# Designing a minibinder against a DUF1579 protein

The surface this binder covers is a sheet of strands lined with hydrophobic side chains and bordered by loops rich in acidic residues. It belongs to a DUF1579 family protein from Endozoicomonas, possibly one domain of it.

Target sequence: MLWQNVLRTFVGEFRVQSHIYRDNEKCTFPGVQTGALVNNGRGVMAQYIANSAEAEPVRMQGMLTYNSSKSRFECAWAGSNVEGIVYYHGQLENEKLVLSQATSDSDRRVMTTEFLDDDHFNVLLNPGMTFPDYQSVSEFSRL

The 63-residue starting binder: SLSPEEQKRLAKQLITPNLAFLVWQSFFMSLEQAKKAKKKLKKKMKKYVKKRGIDVDVDKLFR

Structure prediction before any mutation:
């Protein structure tokens, strides 16, 4: 899978259902993500909006790029209810996009994208030791 | 007035969706920020369950 095709998969508008599991309990949160090619097809600029328990939605902005000199994907996220910018980077591994949090800590969080078809992908979220009993899957469906 | 089992069940119903949403948000935070947010949410939930007359060990529910 070429890196250009990986980037193009995230272009468009998606309905997102995020499932959070702990033991036999499941919570689901709806969201919408949009993505557009930027930088002459070398990146995708994304906006993610999720409902919260409060009156205002949570808004996140992200960018996913391919760094040719380092031969890796690089991703940054920022948003309305968080401080700073969080960085992830990684590779395609067995046709899955595996992005690990760029941090000096040994307890890294990982986002793994499984590509189902042109219009559907899942992002598995491994939250690390801050939330050791949790698993998360976000299901994306192109609108 | 509620049994210990009912109080635990009600406390979980209040805490679980809040904690789950924080788990999702944590992927967009630094590790330090995520740890601070977890501690802050636990303090809020302790106050919230106490205000509702629920006497449970919230620390056990915040693993």
């Amino acid at each position: 899978m070429l890196w250009q095709n990986v980037l193009r998969t995230f272009v468009g508008e998606f309905r997102v259902q995020s499932h959070i599991y702990r033991d036999n309990e499941k919570c689901t949160f709806p969201g919408v993500q949009t993505g557009a090619l930027v930088n002459n097809g070398r990146g995708v600029m994304a906006q993610y909006i999720a409902n919260s328990a409060e009156a205002e939605p949570v808004r996140m902005q992200g960018m996913l790029t391919y760094n040719s000199s380092k031969s890796r994907f690089e991703c940054a996220w920022a948003g309305s209810n968080v401080e700073g910018i969080v960085y992830y980077h990684g590779q395609l591994e067995n046709e899955k996009l595996v992005l690990s949090q760029a941090t000096s800590d040994s307890d890294r969080r990982v986002m793994t994208t499984e590509f189902l078809d042109d219009d559907h992908f899942n992002v598995l979220l491994n939250p690390g030791m801050t939330f050791p009993d949790y698993q998360s899957v976000s299901e994306f469906s192109r609108l | 007035s509620l049994s210990p089992e009912e109080q635990k069940r009600l406390a979980k119903q209040l805490i679980t969706p809040n904690l789950a949403f924080l788990v999702w948000q944590s992927f967009f935070m630094s590790l330090e920020q995520a740890k601070k947010a977890k501690k802050k949410l636990k303090k809020k939930m302790k106050k919230y369950v106490k205000k509702r007359g629920i006497d449970v060990d919230v620390d056990k529910l915040f693993r």

All structures and binding effects here are inferred by computation, not observed. Edits always refer to the binder.

## The first helix and the strands

Problem: Would ordering W24L give us a better predicted binder than the start?

Solution: Yes, a better one. In the binder's first helix, Trp24 packs against target Tyr48, Ala50 and Val58. Leu24 turns to target Ser18 and Phe29, while binder Phe28 takes over Tyr48 and Val58. The smaller side chain probably lets its neighbour settle, despite a lost salt bridge to target Glu25. W24L enters the running best.

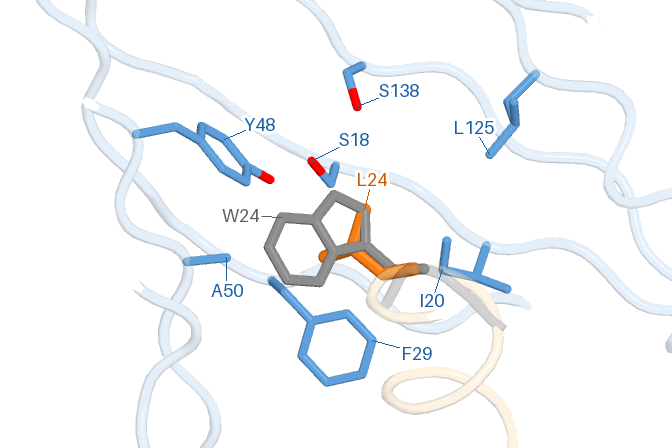
W24L near target Ser18, Phe29 and Tyr48, with the old side chain gray, the new orange and target residues blue. The close-ups each come from a single predicted structure, whose polar contacts are dashed; only those that persist from model to model count as bonds in the text.

Problem: Can the L22Y, S26Y, F27M variant out-bind the running best in the model?

Solution: No, it falls far short. Binder Tyr26 adds hydrogen bonds to target Asp107 and Thr130, but position 22 leaves target Phe131 and position 27 leaves Pro127. The new bonds may not repay the lost packing.

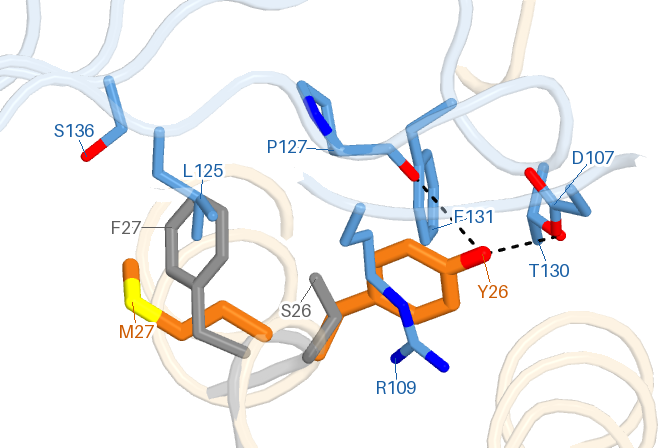
F27M and S26Y beside target Asp107, Leu125 and Thr130.

Problem: Is the P17E, F21S, R63H variant predicted to bind more strongly?

Solution: No, it appears comparable. Binder Ser21 keeps only target Phe29 from the broad patch phenylalanine covered. Binder position 17 moves from target Glu54 to Cys27, and His63 scarcely reaches target Arg22. The contacts do not explain the tie.

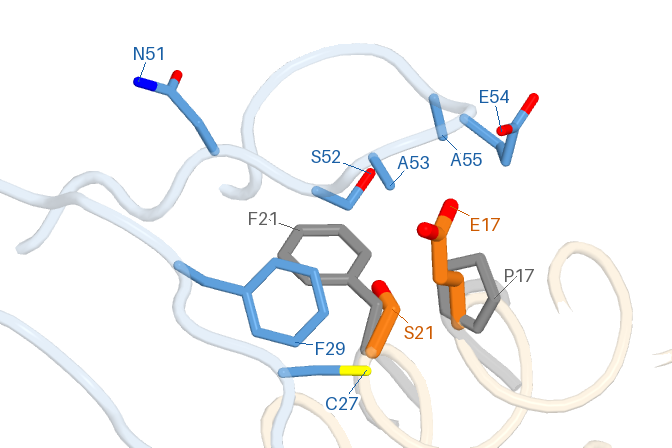
F21S and P17E near target Cys27, Phe29 and Glu54.

## The connecting loop and neighbouring helices

Problem: Would M29E with L61V give us a better predicted binder?

Solution: No, a far worse one, with no reliable docking. Binder Met29, in the loop after the first helix, rests on target Val82 and makes backbone hydrogen bonds to Gln101 and Arg109. Charge may suit that spot poorly, though binder Leu61, whose backbone bonds to target Arg22, changes too.

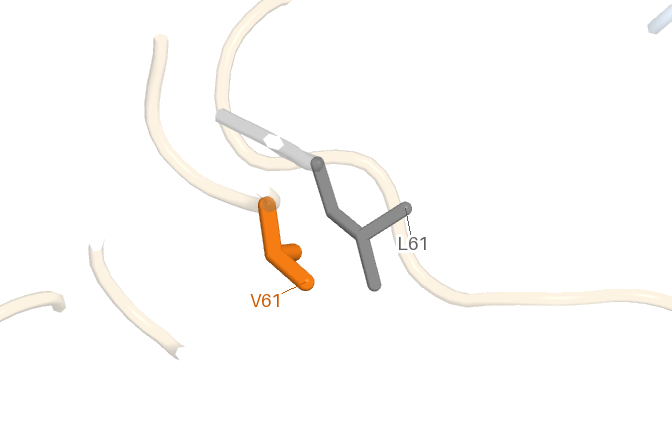
L61V overlaid on the earlier pose, with no target residue close enough to draw.

Problem: Can F21M with Q33E out-bind the running best in the model?

Solution: No, it ties. Binder Met21 retains target Phe29, Ser52, Ala55 and Val58, a plausible hydrophobic stand-in for the ring. In the second helix, Glu33 keeps the hydrogen bond to target Glu83's backbone but brings like charges together.

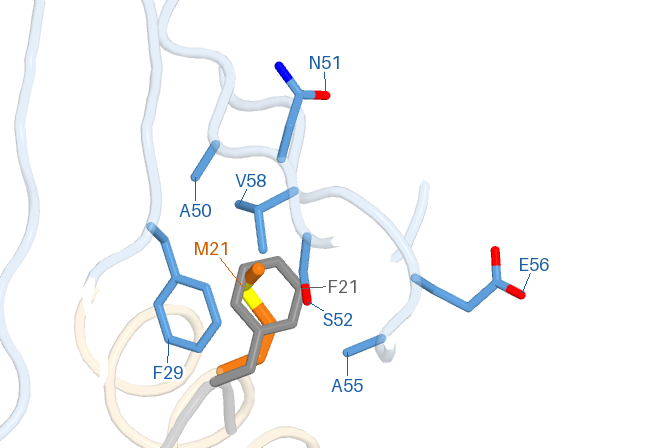
F21M beside target Phe29, Ala55 and Val58.

Problem: Is the L19A, L24N, F27Y variant predicted to bind more strongly?

Solution: No, it appears far weaker and finds no dependable pose. Binder Leu19 normally covers target Phe131 and Tyr134, Leu24 meets Phe29, and Phe27 meets Leu125. Shrinking one and adding polarity to the others may erode the hydrophobic face.

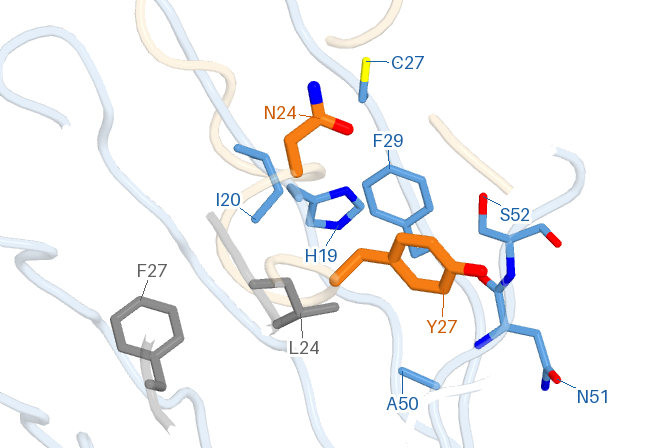
F27Y and L24N overlaid on the earlier pose, near target Ile20, Cys27 and Phe29.

Problem: Would ordering N18Q, Q25Y and Q33N give us a better predicted binder?

Solution: No, a far worse one, with uncertain placement. The original binder residues touch target Glu54, Val58 and Glu83, respectively. Tyr25 might crowd Val58, or the shorter Asn33 might miss Glu83's backbone; the edits cannot be separated.

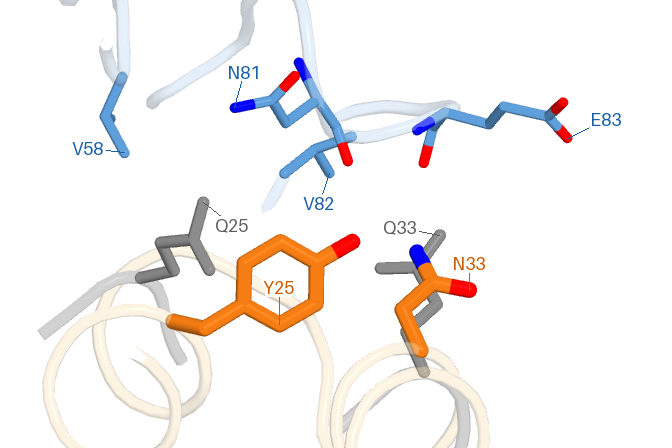
Q25Y and Q33N overlaid on the earlier pose, near target Val58 and Glu83.

## The end of the first helix

Problem: Can S26Y alone out-bind the running best in the model?

Solution: No, it falls far short and loses its defined pose. Binder Ser26 sits against target Phe131, its backbone bonded to Arg109. Both candidates with tyrosine here fare badly, suggesting that the bulk is costly even when the ring finds contacts.

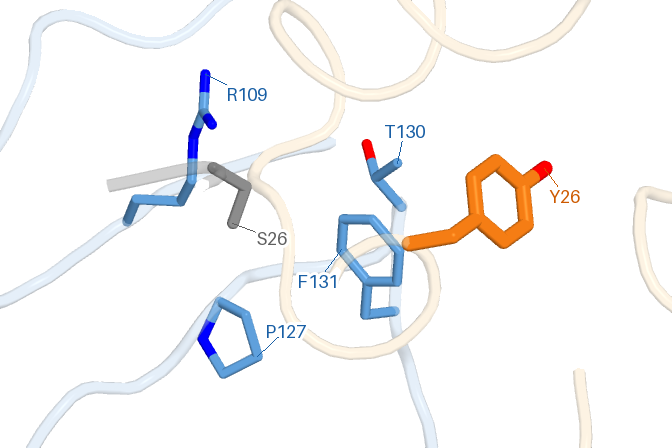
S26Y overlaid on the earlier pose, near target Arg109 and Phe131.

Problem: Is the N18Q, V23K, F27E variant predicted to bind more strongly?

Solution: No, it appears comparable. Binder Gln18 stays on target Glu54. Lys23 loses target Pro127 but still contacts Ile20, Phe131 and Tyr134, presumably through its hydrocarbon stem. Glu27 keeps the backbone bond to target Tyr88 and trades some packing for a hydrogen bond to Ser136, so a ring seems dispensable here.

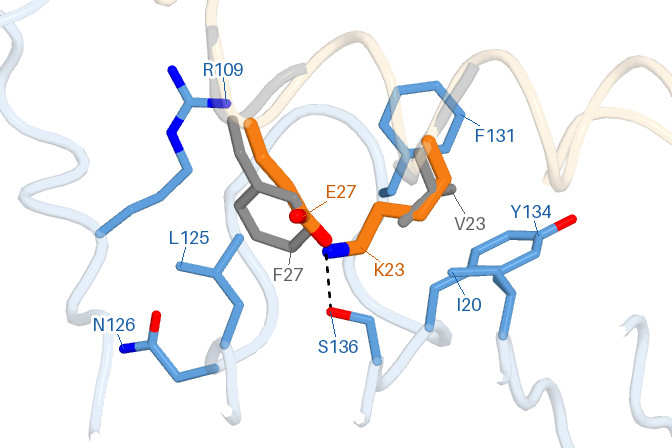
F27E and V23K among target Ile20, Tyr134 and Ser136.

Problem: Would L24G with S30D give us a better predicted binder?

Solution: No, a far worse one, without a trustworthy pose. Glycine removes the side chain touching target Ser18 and Phe29 and tends to loosen helices. Aspartate could also disturb the binder loop, where Ser30's backbone bonds to target Arg109.

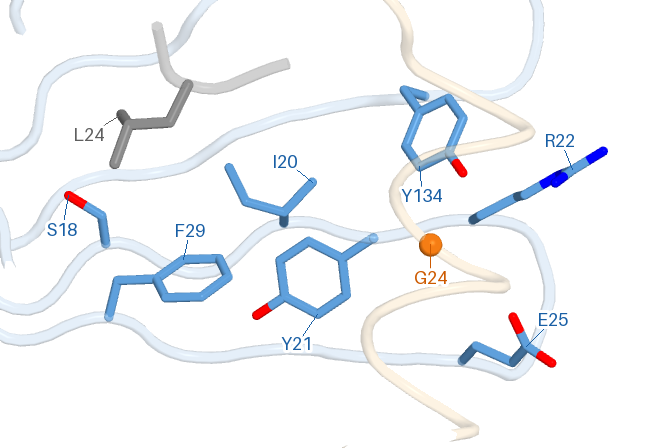
L24G overlaid on the earlier pose, near target Ser18, Ile20 and Phe29.

## The hydrophobic face and its borders

Problem: Can F21Q out-bind the running best in the model?

Solution: No, it falls short. Binder Gln21 gains a hydrogen bond to target Ala53's backbone but gives up Ala50, Asn51, Ala55 and Val58, and binder Phe28 also loses Val58. Reduced packing may matter, although serine's earlier tie, alongside other edits, makes that explanation incomplete.

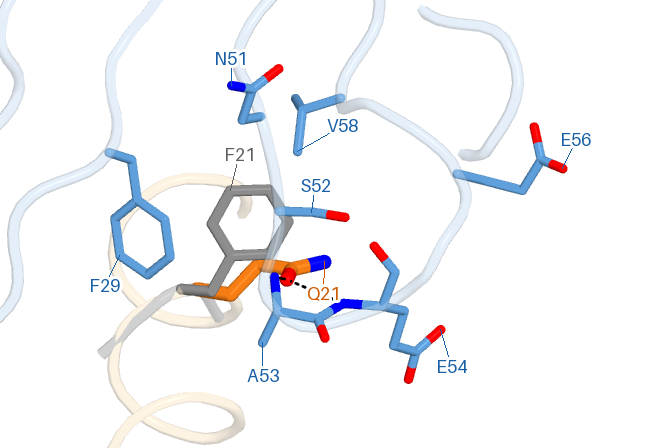
F21Q near target Phe29, Ala53 and Val58.

Problem: Is the F21M, V23F, F28K variant predicted to bind more strongly?

Solution: No, it appears far weaker, with no settled docking. Met21 featured in a tie, so suspicion falls on the others. Binder Lys28 puts charge where phenylalanine met target Tyr48, Val58, Met60 and Trp77, while Phe23 may crowd target Ile20 and Phe131.

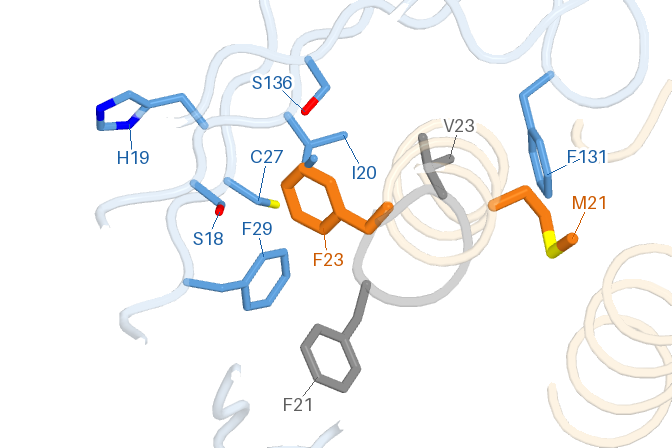
F21M and V23F overlaid on the earlier pose, near target Ile20, Phe29 and Phe131.

Problem: Would ordering L19A, K38E and L61W give us a better predicted binder?

Solution: No, a far worse one that the model cannot place reliably. Binder Leu19 and Lys38 both lean on target Phe131, and Lys38 bonds to Thr130's backbone. Editing both may release that loop, though added bulk at binder position 61, near target Arg22, could contribute.

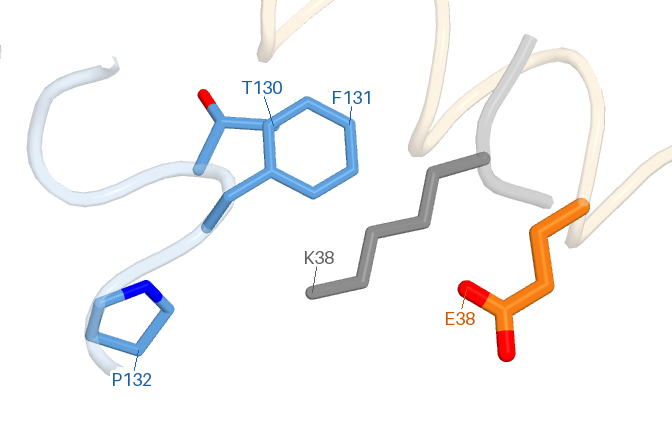
K38E overlaid on the earlier pose, near target Thr130, Phe131 and Pro132.

Problem: Can A20L with F21T out-bind the running best in the model?

Solution: No, it falls far short. Binder Leu20 keeps target Ile20, Cys27 and Phe29 and adds Tyr134, but Thr21 retains only Ala55. Binder residues 19, 23 and 24 also lose contacts, as though leucine props the helix away from the surface.

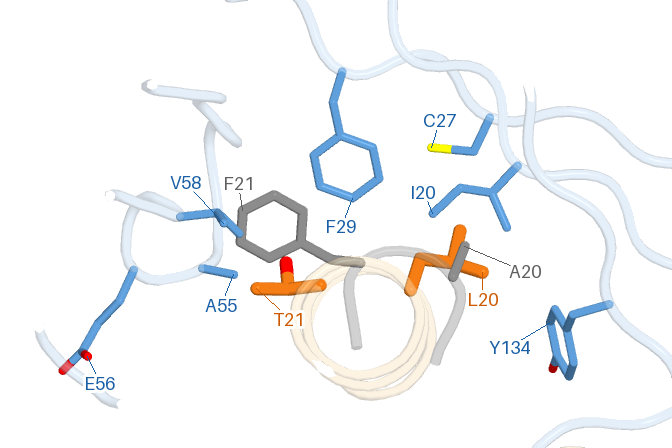
F21T and A20L near target Ile20, Phe29 and Ala55.

Problem: Is the F27Q, L31E, L61M variant predicted to bind more strongly?

Solution: Yes, it appears stronger. Binder Gln27 keeps target Leu125 and the backbone bond to Tyr88, leaving Asn126, Pro127 and Ser136 and reaching Met111. Glu31 lies against target Asp105 and Asp107 despite their like charge, and Met61 only grazes Arg22. These contacts do not readily explain the gain. All three edits join the running best.

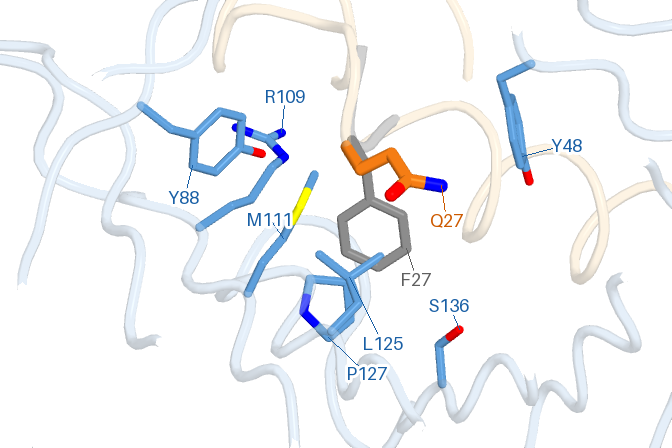
F27Q among target Tyr88, Met111 and Leu125.

Problem: Would ordering F21Q, V23A and L24W give us a better predicted binder?

Solution: No, a far worse one. Binder Gln21 hydrogen-bonds to target Asn51, Ser52 and Ala53, but Ala23 loses target Ile20 and Pro127. Trp24 takes target Tyr48 back from binder Phe28. Glutamine at 21 and tryptophan at 24 are each disfavored in single comparisons, and the extra polar bonds apparently cannot compensate.

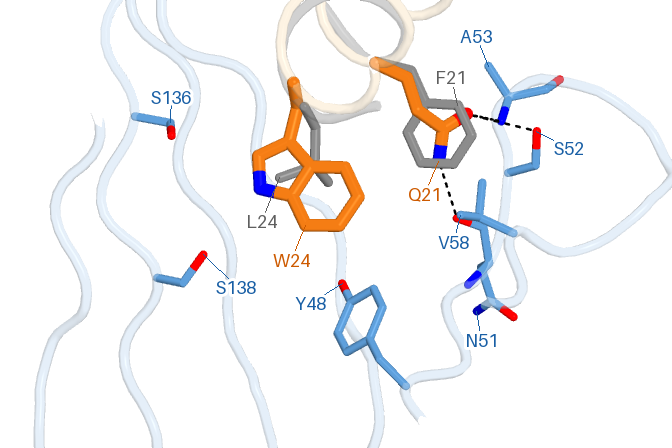
F21Q and L24W near target Tyr48, Asn51 and Ser52.

Problem: Can P17A with N18L out-bind the running best in the model?

Solution: Yes, it is predicted to. Binder Pro17 barely reaches target Cys27 and Phe29, and Asn18 only brushes Glu54. Now Ala17, Leu18 and the unchanged Leu14 all pack against target Glu54. Both new residues favor helices, which may steady this stretch, though neither is tested alone. Both edits are kept.

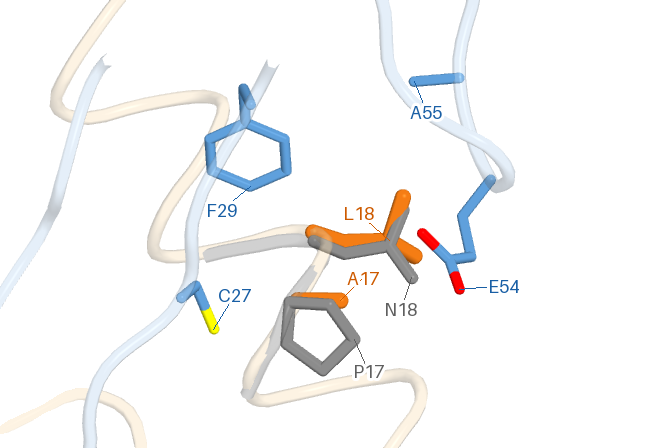
P17A and N18L near target Phe29, Glu54 and Ala55.

## The whole interface

The best design combines P17A, N18L, W24L, F27Q, L31E and L61M. It is predicted to bind far better than the start, with a confidently modelled interface.

Its sequence: SLSPEEQKRLAKQLITALLAFLVLQSQFMSEEQAKKAKKKLKKKMKKYVKKRGIDVDVDKMFR

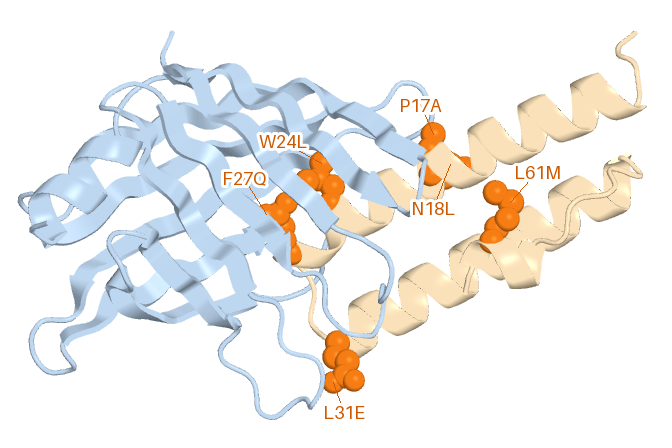
The final complex, with the target pale blue, the binder pale orange and changed side chains as orange spheres.

The predictions favor a hydrophobic helix face with carefully sized side chains. On the binder, that means a small Ala20 against target Ile20 and Cys27, Phe21 or possibly methionine over Phe29 and Val58, and Leu24 leaving room for Phe28 on Tyr48, Met60 and Trp77. Binder Leu19, Val23 and Lys38 cover the target loop bearing Phe131 and Tyr134, while helix-friendly residues at 17 and 18 suit target Glu54.

Backbone hydrogen bonds from binder positions 26, 27, 29 and 30 to target Tyr88, Gln101 and Arg109 appear worth preserving, with a small side chain at 26 and room for polarity at 27. Single edits argue against Gln21, Trp24 and Tyr26. Less certainly, combined edits warn against shrinking 19, enlarging 20, or putting charge at 28 or 29.